The target is a metallo-beta-lactamase domain-containing protein from an unclassified member of the Bacillota, and the sequence used here may be just one domain of it.

Target sequence: MVSSVVKENTMEIKTIVTGVLQTNTYLVINEGGKDAVLIDPAADSGIILEEIAESDVNLKAILITHGHFDHIGEVDFIRQHFNVPVYAHKDEANMMKNEKENLSLIFFGRSIVAHADSYIDDGDILDFGEGLEFKCIVVPGHTSNSVCFYNDSYDFLVTGDTLMAGAIGRTDLNNTSAKMLANNIEEKLLVLPDHTVVYPGHGYKTKIIVEKESNPFL

The site is built largely from loops. It includes the target's V20 and Q22, a partly helical stretch from L105 to R110 with two phenylalanines, and further loop residues such as R170, P216 and F217.

The binder is a 66-residue miniprotein that starts as: GSMTKAQWEAQRNFLLGQRDNLKKQLKDTREEEAKTGSPKLKEKIKELERALEFVEKEIRELPPPP

Co-folded model of the target and the binder:
Amino acid sequence: MVSSVVKENTMEIKTIVTGVLQTNTYLVINEGGKDAVLIDPAADSGIILEEIAESDVNLKAILITHGHFDHIGEVDFIRQHFNVPVYAHKDEANMMKNEKENLSLIFFGRSIVAHADSYIDDGDILDFGEGLEFKCIVVPGHTSNSVCFYNDSYDFLVTGDTLMAGAIGRTDLNNTSAKMLANNIEEKLLVLPDHTVVYPGHGYKTKIIVEKESNPFL
Amino acid sequence: GSMTKAQWEAQRNFLLGQRDNLKKQLKDTREEEAKTGSPKLKEKIKELERALEFVEKEIRELPPPP
Repeated sequence: MVSSVVKENTMEIKTIVTGVLQTNTYLVINEGGKDAVLIDPAADSGIILEEIAESDVNLKAILITHGHFDHIGEVDFIRQHFNVPVYAHKDEANMMKNEKENLSLIFFGRSIVAHADSYIDDGDILDFGEGLEFKCIVVPGHTSNSVCFYNDSYDFLVTGDTLMAGAIGRTDLNNTSAKMLANNIEEKLLVLPDHTVVYPGHGYKTKIIVEKESNPFL
Repeated sequence: GSMTKAQWEAQRNFLLGQRDNLKKQLKDTREEEAKTGSPKLKEKIKELERALEFVEKEIRELPPPP
């Protein structure tokens, strides 16, 4: 293996597409290649476990963008398996525990629930060392307290279902409006540097500048 | 409504993309289940069917184009 070239000077973000709704679960690996954070472990724990094992990393934490069922399905399993903390906004954590509010009953007719260990809020900084530093940006609209995770050192943003390539999160599930969400995205996300790479909850990655220029909702 | 034509088309295209993806997954999973008889695949088929029904309802409930 060309072991040192891939690991030494960039942060690796592995996209693990999981579940029937094809949620992007992200394994964010620090610049040394030793430690990682997992974001939105949505489904298919076997695939997630295989990817973590193949990457030969120490998982430090689980971060949750929002509490909908299709982003949380393996949270409790992975948390227990690796004995790592789960970070979520308090109100999203309350949603995660409620199969009606997280929509698992409506979509699948069965309960999918999960639990957080630590609560995060707008402006919080989570630092797991060696470049694994995330500024929490709360962007209401898709859910009441959806969180985007911004790494300014490596110029990427994990947006869950708030901002996606050519789209924004649906707002009809939470009695909010597309105009309100679009305004919040403009105020809180489109102010980030143009070259910031966006890793959404569904679909392909994009950039802030691309969405500024071509997203029909913004 | 209040949506622009471009916004309406983006929302509709997103839902149609979800529908088409779920249909493809369902077709592929049914073929694999037919070969294996897997209870795990039978459960996945049920999830796909429910998700497809939900997305098709969302498409039907879109407002008329502006």

All structures and binding effects described here are computed, and none has been measured. Every mutation is in the binder, and each mutant is made from and compared with the template, meaning the best design so far.

At the start, binder helix 1 presents Q7 to the target's P216 and F217, and N21 and Q25 to the loop holding V20 and Q22. Helix 2 lays K44 and L48 against that same V20, sets E47, R50 and F54 along the target's F107 to R110, and reaches its R170 with E58.

The K5R mutant is expected to bind about as well as the template. Neither lysine nor arginine makes a lasting target contact from this spot on helix 1, and the positive charge is conserved, so the interface has little to respond to. The template stays.

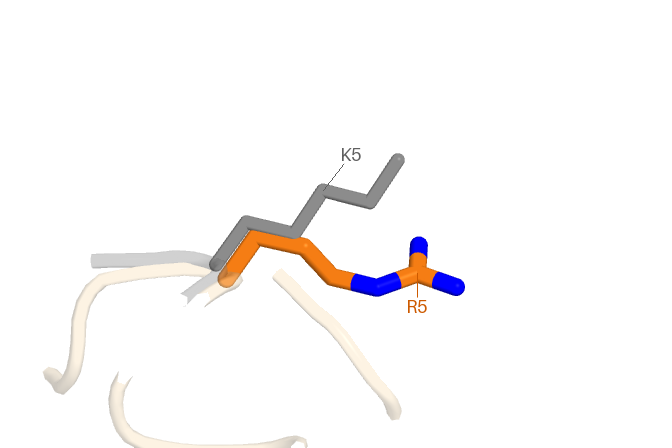
K5R, with the old side chain in gray and the new in orange; target residues, blue in these close-ups, are too distant to appear here. Only one of the repeated predictions is pictured each time, with dashes for its possible hydrogen bonds; a bond that most other predictions lack is treated as absent in the text.

A6L is expected to be a much weaker binder and is dropped. The alanine on helix 1 only grazes the target's P216, and with leucine the complex has no reliable predicted arrangement. A branched, greasy side chain may fit this edge badly, though there are no new contacts to confirm it.

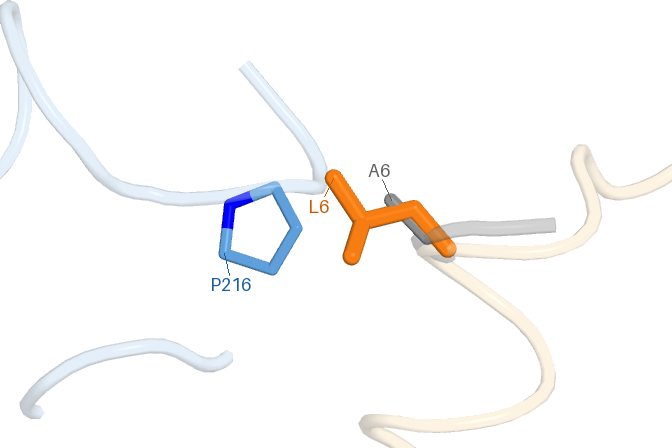
A6L beside the target's P216.

Q7Y, Q11F, E47L and E58M together give a mutant expected to bind far more weakly, so the template stands. In it, Q7 hydrogen-bonds to the backbone of the target's P216, Q11 brushes F217, and E47 and E58 form salt bridges with the target's R110 and R170. The mutant trades these polar groups for more hydrophobic ones and can no longer be placed with confidence. Losing both bridges is a plausible cause, but no single mutation can be blamed.

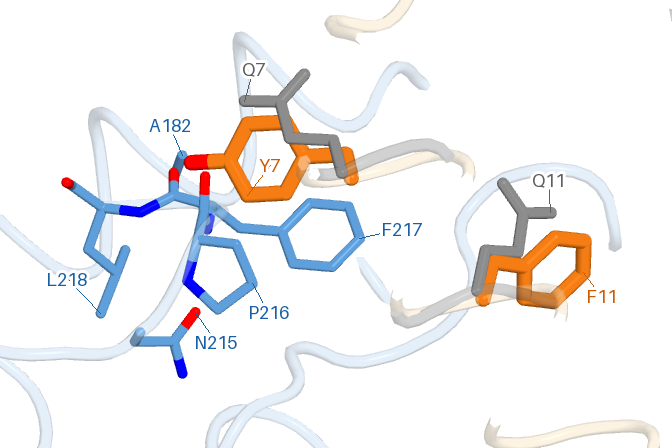
Q7Y and Q11F, laid onto the template's pose, near the target's A182 and N215 to L218.

With E58D, the design is expected to be a much stronger binder. The glutamate on helix 2 pairs with the target's R170 but also lies near its negatively charged D172. Aspartate, one carbon shorter, keeps the salt bridge without that close approach in this model, which suggests less repulsion. The gain comes even though binder R50 loses its hydrogen bond to the target's F108 backbone. This mutant becomes the template.

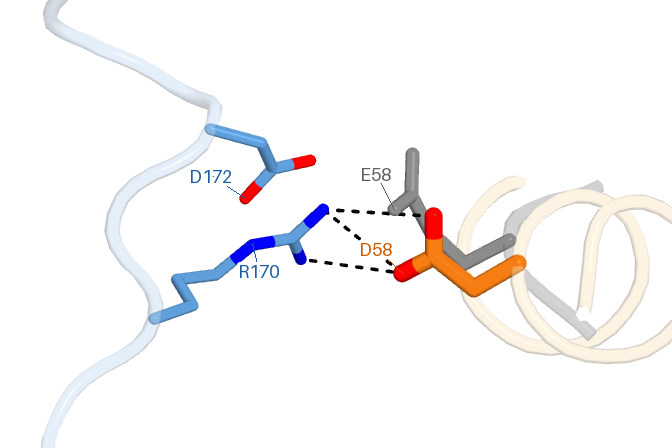
E58D with the target's R170 and D172.

Expected binding falls sharply with N21V, which is not kept. The asparagine on helix 1 hydrogen-bonds to the target's Q22, whereas valine has no polar side-chain group and scarcely reaches it. Binder Q25 also loses its hydrogen bond to the target's V20 backbone, so the two bonds to this loop may support each other.

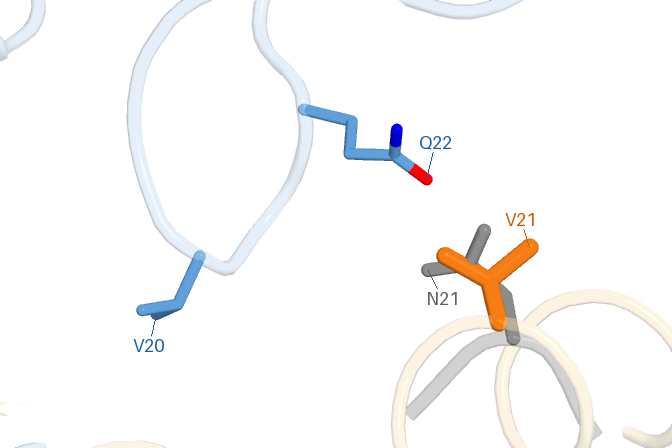
N21V next to the target's V20 and Q22.

E31A leaves expected binding essentially unchanged. This helix 1 position has no consistent contact with the target before or after, so its charge appears dispensable. The template keeps its glutamate.

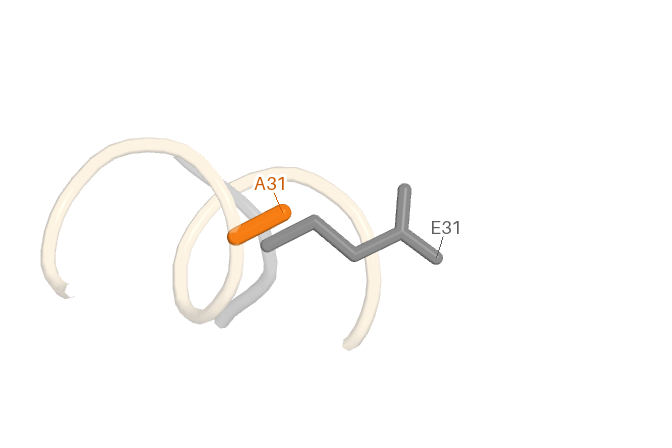
E31A, with no target residue near enough to draw.

The F54V mutant is expected to be a weaker binder and is set aside. From helix 2, the phenylalanine ring rests against the target's I106 and F107, while the smaller valine reaches only F107. Binder R50 also gives up a hydrogen bond to the F107 backbone and gains contact with the target's G109. Both side chains at 54 are hydrophobic, so the ring's breadth is probably what suits this patch.

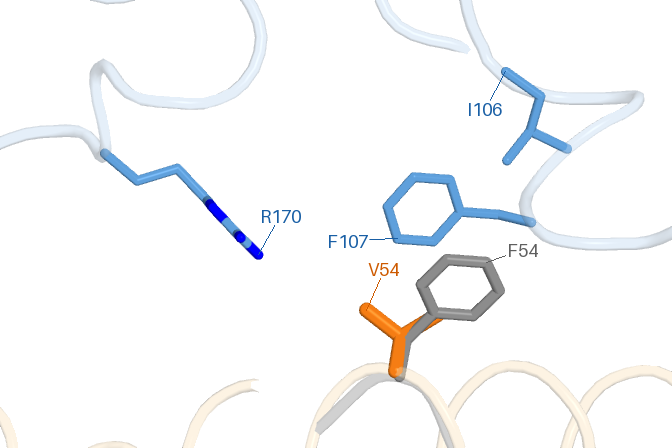
F54V with the target's I106, F107 and R170.

L48Y is expected to make a far weaker binder. Tyrosine still touches the target's V20, as leucine does from this helix 2 position, but its neighbours are disturbed. Binder Q25 loses both its packing and its backbone hydrogen bond there, and binder K44 leaves V20 and forms a salt bridge with the target's D44. The larger ring seems to crowd a cluster of side chains gathered around one small valine. Leucine stays.

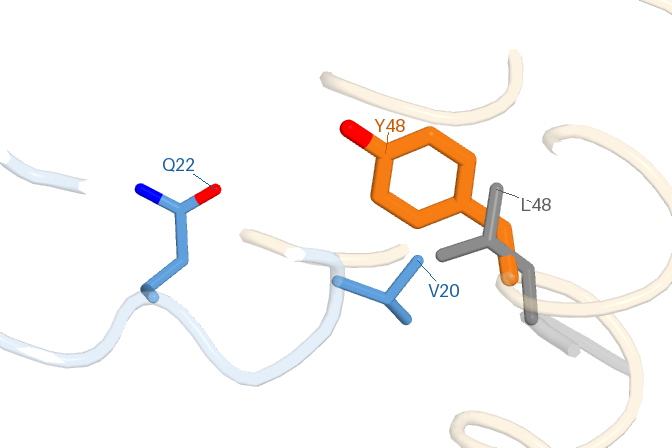
L48Y by the target's V20 and Q22.

For A6K, the expectation is a stronger binder, and the mutation joins E58D in the template. Like alanine, lysine makes only glancing contact with the target's P216, so the contacts do not explain the gain. Size alone cannot account for the earlier leucine result, since lysine is also large. Perhaps this edge accepts a flexible chain with a water-friendly tip more readily than a branched hydrophobic one.

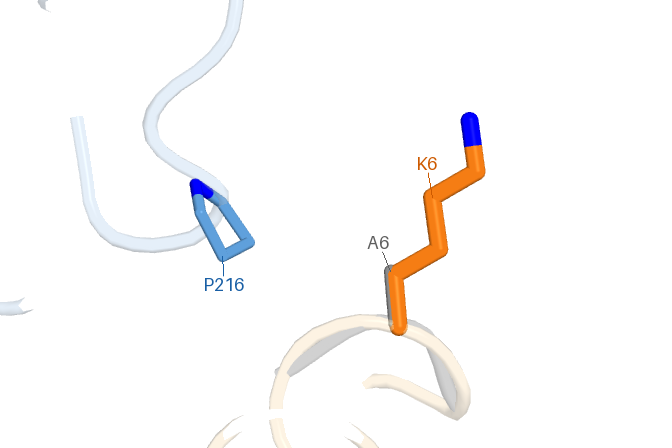
A6K beside the target's P216.

Combining Q7E, L48G, R50Y and D58S is expected to weaken binding greatly, and none is retained. E7 still touches the target's F217 but lacks the hydrogen bond to P216, G48 hardly meets V20, and S58 cannot form the salt bridge with R170. Y50 lies along the target's F107 to G109, without arginine's hydrogen bonds to the I106 and F107 backbone. Binder N21 and Q25 lose their hydrogen bonds too. New packing by binder L22 and Q25 apparently cannot compensate, though the mutations' separate effects are unknown.

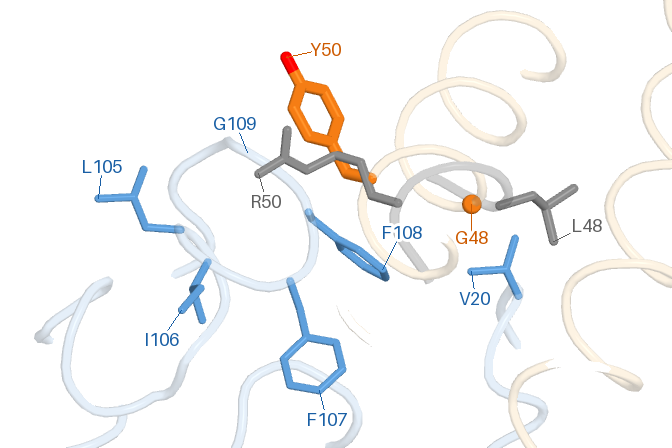
R50Y and L48G with the target's V20 and L105 to G109.

Q7W alone yields what is expected to be a much weaker binder, so glutamine remains. It packs against the target's P216 and F217 while hydrogen-bonding to the P216 backbone. Tryptophan keeps F217 and reaches the target's A178, but loses both interactions with P216. A well-placed amide seems to be worth more here than a large hydrophobic surface.

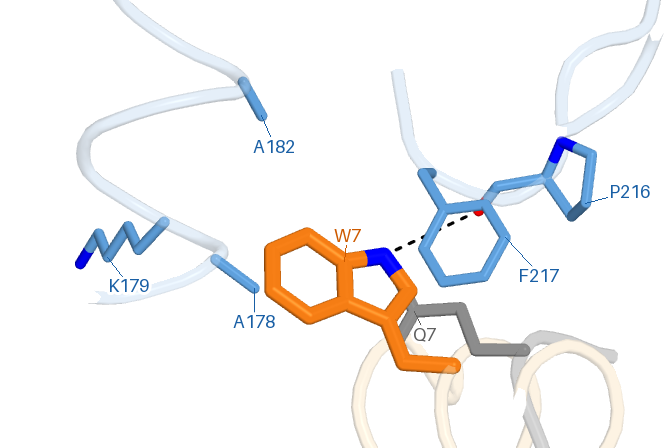
Q7W among the target's A178, K179, A182, P216 and F217.

A mutant carrying K44A, E47R, F54L and D58H is expected to bind much more weakly and is discarded. No dependable pose emerges, so only the template's contacts can guide interpretation. The mutations shorten a side chain resting on the target's V20, remove the ring against F107, and take away the acidic partners of R110 and R170. Arginine at 47 could also repel the target's R110. Any of these might contribute.

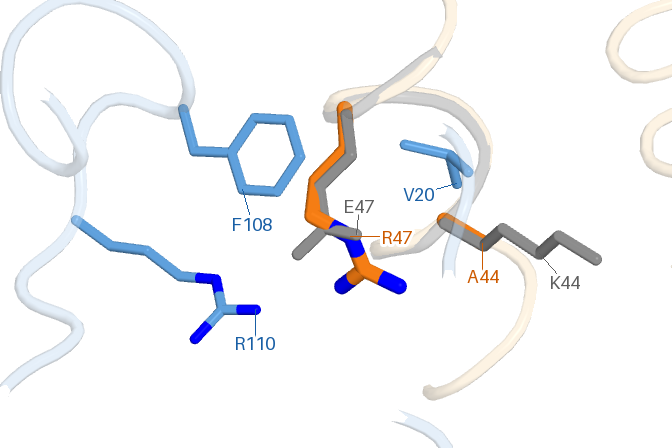
E47R and K44A, laid onto the template's pose, with the target's V20, F108 and R110.

Q11E is expected to be neither a stronger nor a weaker binder. In the current template this helix 1 glutamine has no persistent target contact, and glutamate makes none either. The added charge seems to go unnoticed, and the template is unchanged.

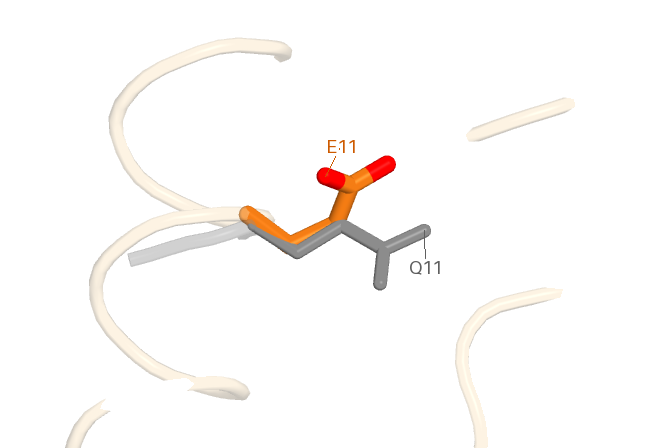
Q11E, with no target residue close enough to show.

When K6A, N21D, K40E and E47L are made together, the result is expected to be a far weaker binder and is not adopted. D21 only skims the target's V20 and Q22, without asparagine's hydrogen bond. L47 keeps contact with the target's F108 but loses V20 and the salt bridge to R110. K6A undoes an earlier gain, while position 40 stays clear of the target. The lost polar contacts are likely contributors, but their shares cannot be separated.

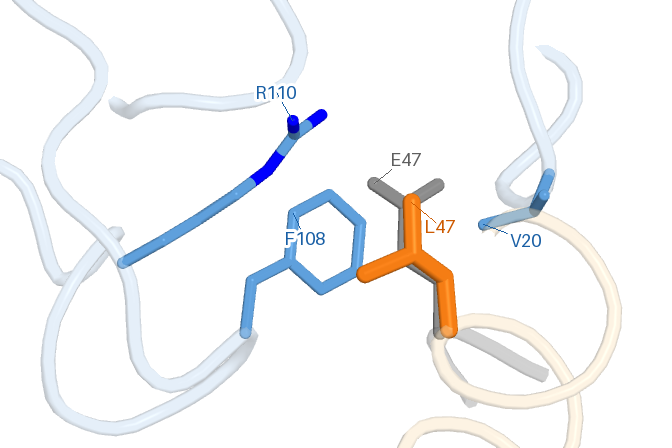
E47L with the target's V20, F108 and R110.

Q18D makes no real difference to expected binding. Neither side chain holds a contact with the target from this part of helix 1. Binder K6 settles more closely on the target's P216, without evident benefit, and the mutation is left out.

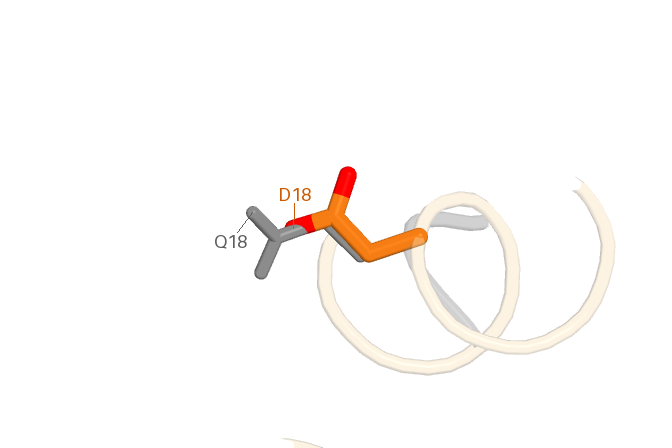
Q18D, with no target residue within drawing range.

The set F14K, E43I, K46E and E61D is expected to give a stronger binder, and all four enter the template. K14 on helix 1 now lightly touches the target's M164 and A167, where phenylalanine had no regular contact. On helix 2, I43 gives up glutamate's salt bridge with the target's R110 and merely grazes it, while positions 46 and 61 remain out of contact. These contacts do not explain the improvement, and no one mutation can take the credit.

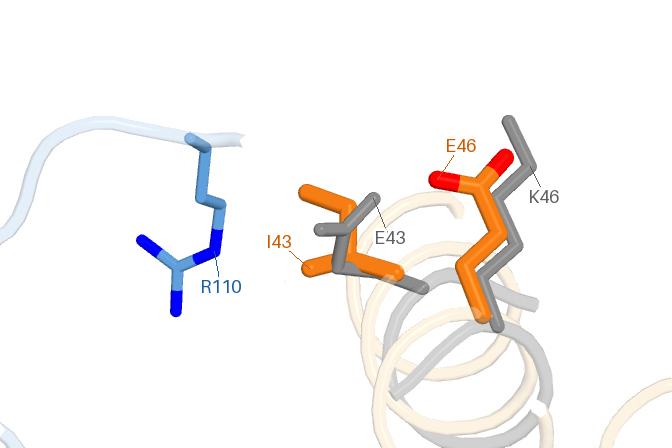
E43I and K46E near the target's R110.

Expected binding is much weaker with E47W, so the template is retained. The glutamate on helix 2 packs against the target's V20 and F108 and forms a salt bridge with R110. Tryptophan lies against F108 and R110 but loses both V20 and the charge pairing. Binder E46 picks up a bridge to R110, yet this does not rescue the mutant, suggesting that it matters where the acid sits.

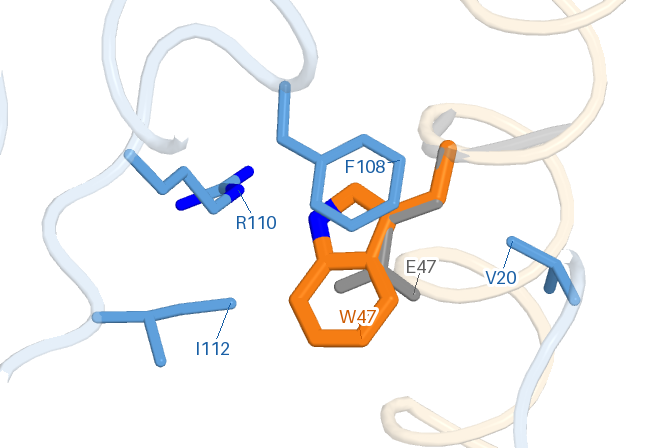
E47W with the target's V20, F108, R110 and I112.

The best design overall carries A6K, F14K, E43I, K46E, E58D and E61D. It is expected to be a much stronger binder than the starting design, and its interface is predicted with confidence.

Final sequence: GSMTKKQWEAQRNKLLGQRDNLKKQLKDTREEEAKTGSPKLKIKIEELERALEFVEKDIRDLPPPP

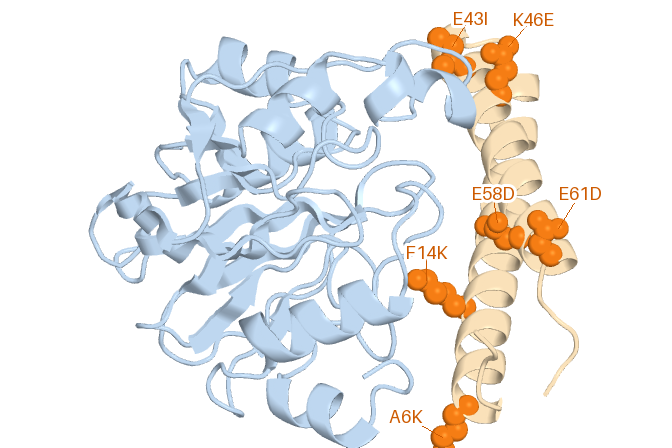
The whole final complex, with the target in pale blue, the binder in pale orange and side chains that differ from the start as orange spheres.

On helix 1, the predictions favor polar side chains that hydrogen-bond to the target's loops: Q7 to the P216 backbone, N21 to Q22, and Q25 to the V20 backbone, although Q25 itself is never mutated. At position 6, beside the target's P216, they prefer lysine to alanine. Binder positions 5, 11, 18 and 31 tolerate the single mutations tried.

On helix 2, they favor a medium-sized hydrophobic L48 on the target's V20, a broad aromatic F54 across I106 and F107, and acids facing the target's arginines, with E47 at R110 and the shorter D58 at R170. Binder K44 also packs on V20, and R50 hydrogen-bonds to the I106 and F107 backbone, but these two are tested only in combinations.

The predictions argue against leucine at 6, bulky rings at 7, 47 or 48, and valine at 21 or 54. Above all, they disfavor trading the hydrogen bonds at 7 and 21 or the salt bridge at 47 for hydrophobic surface.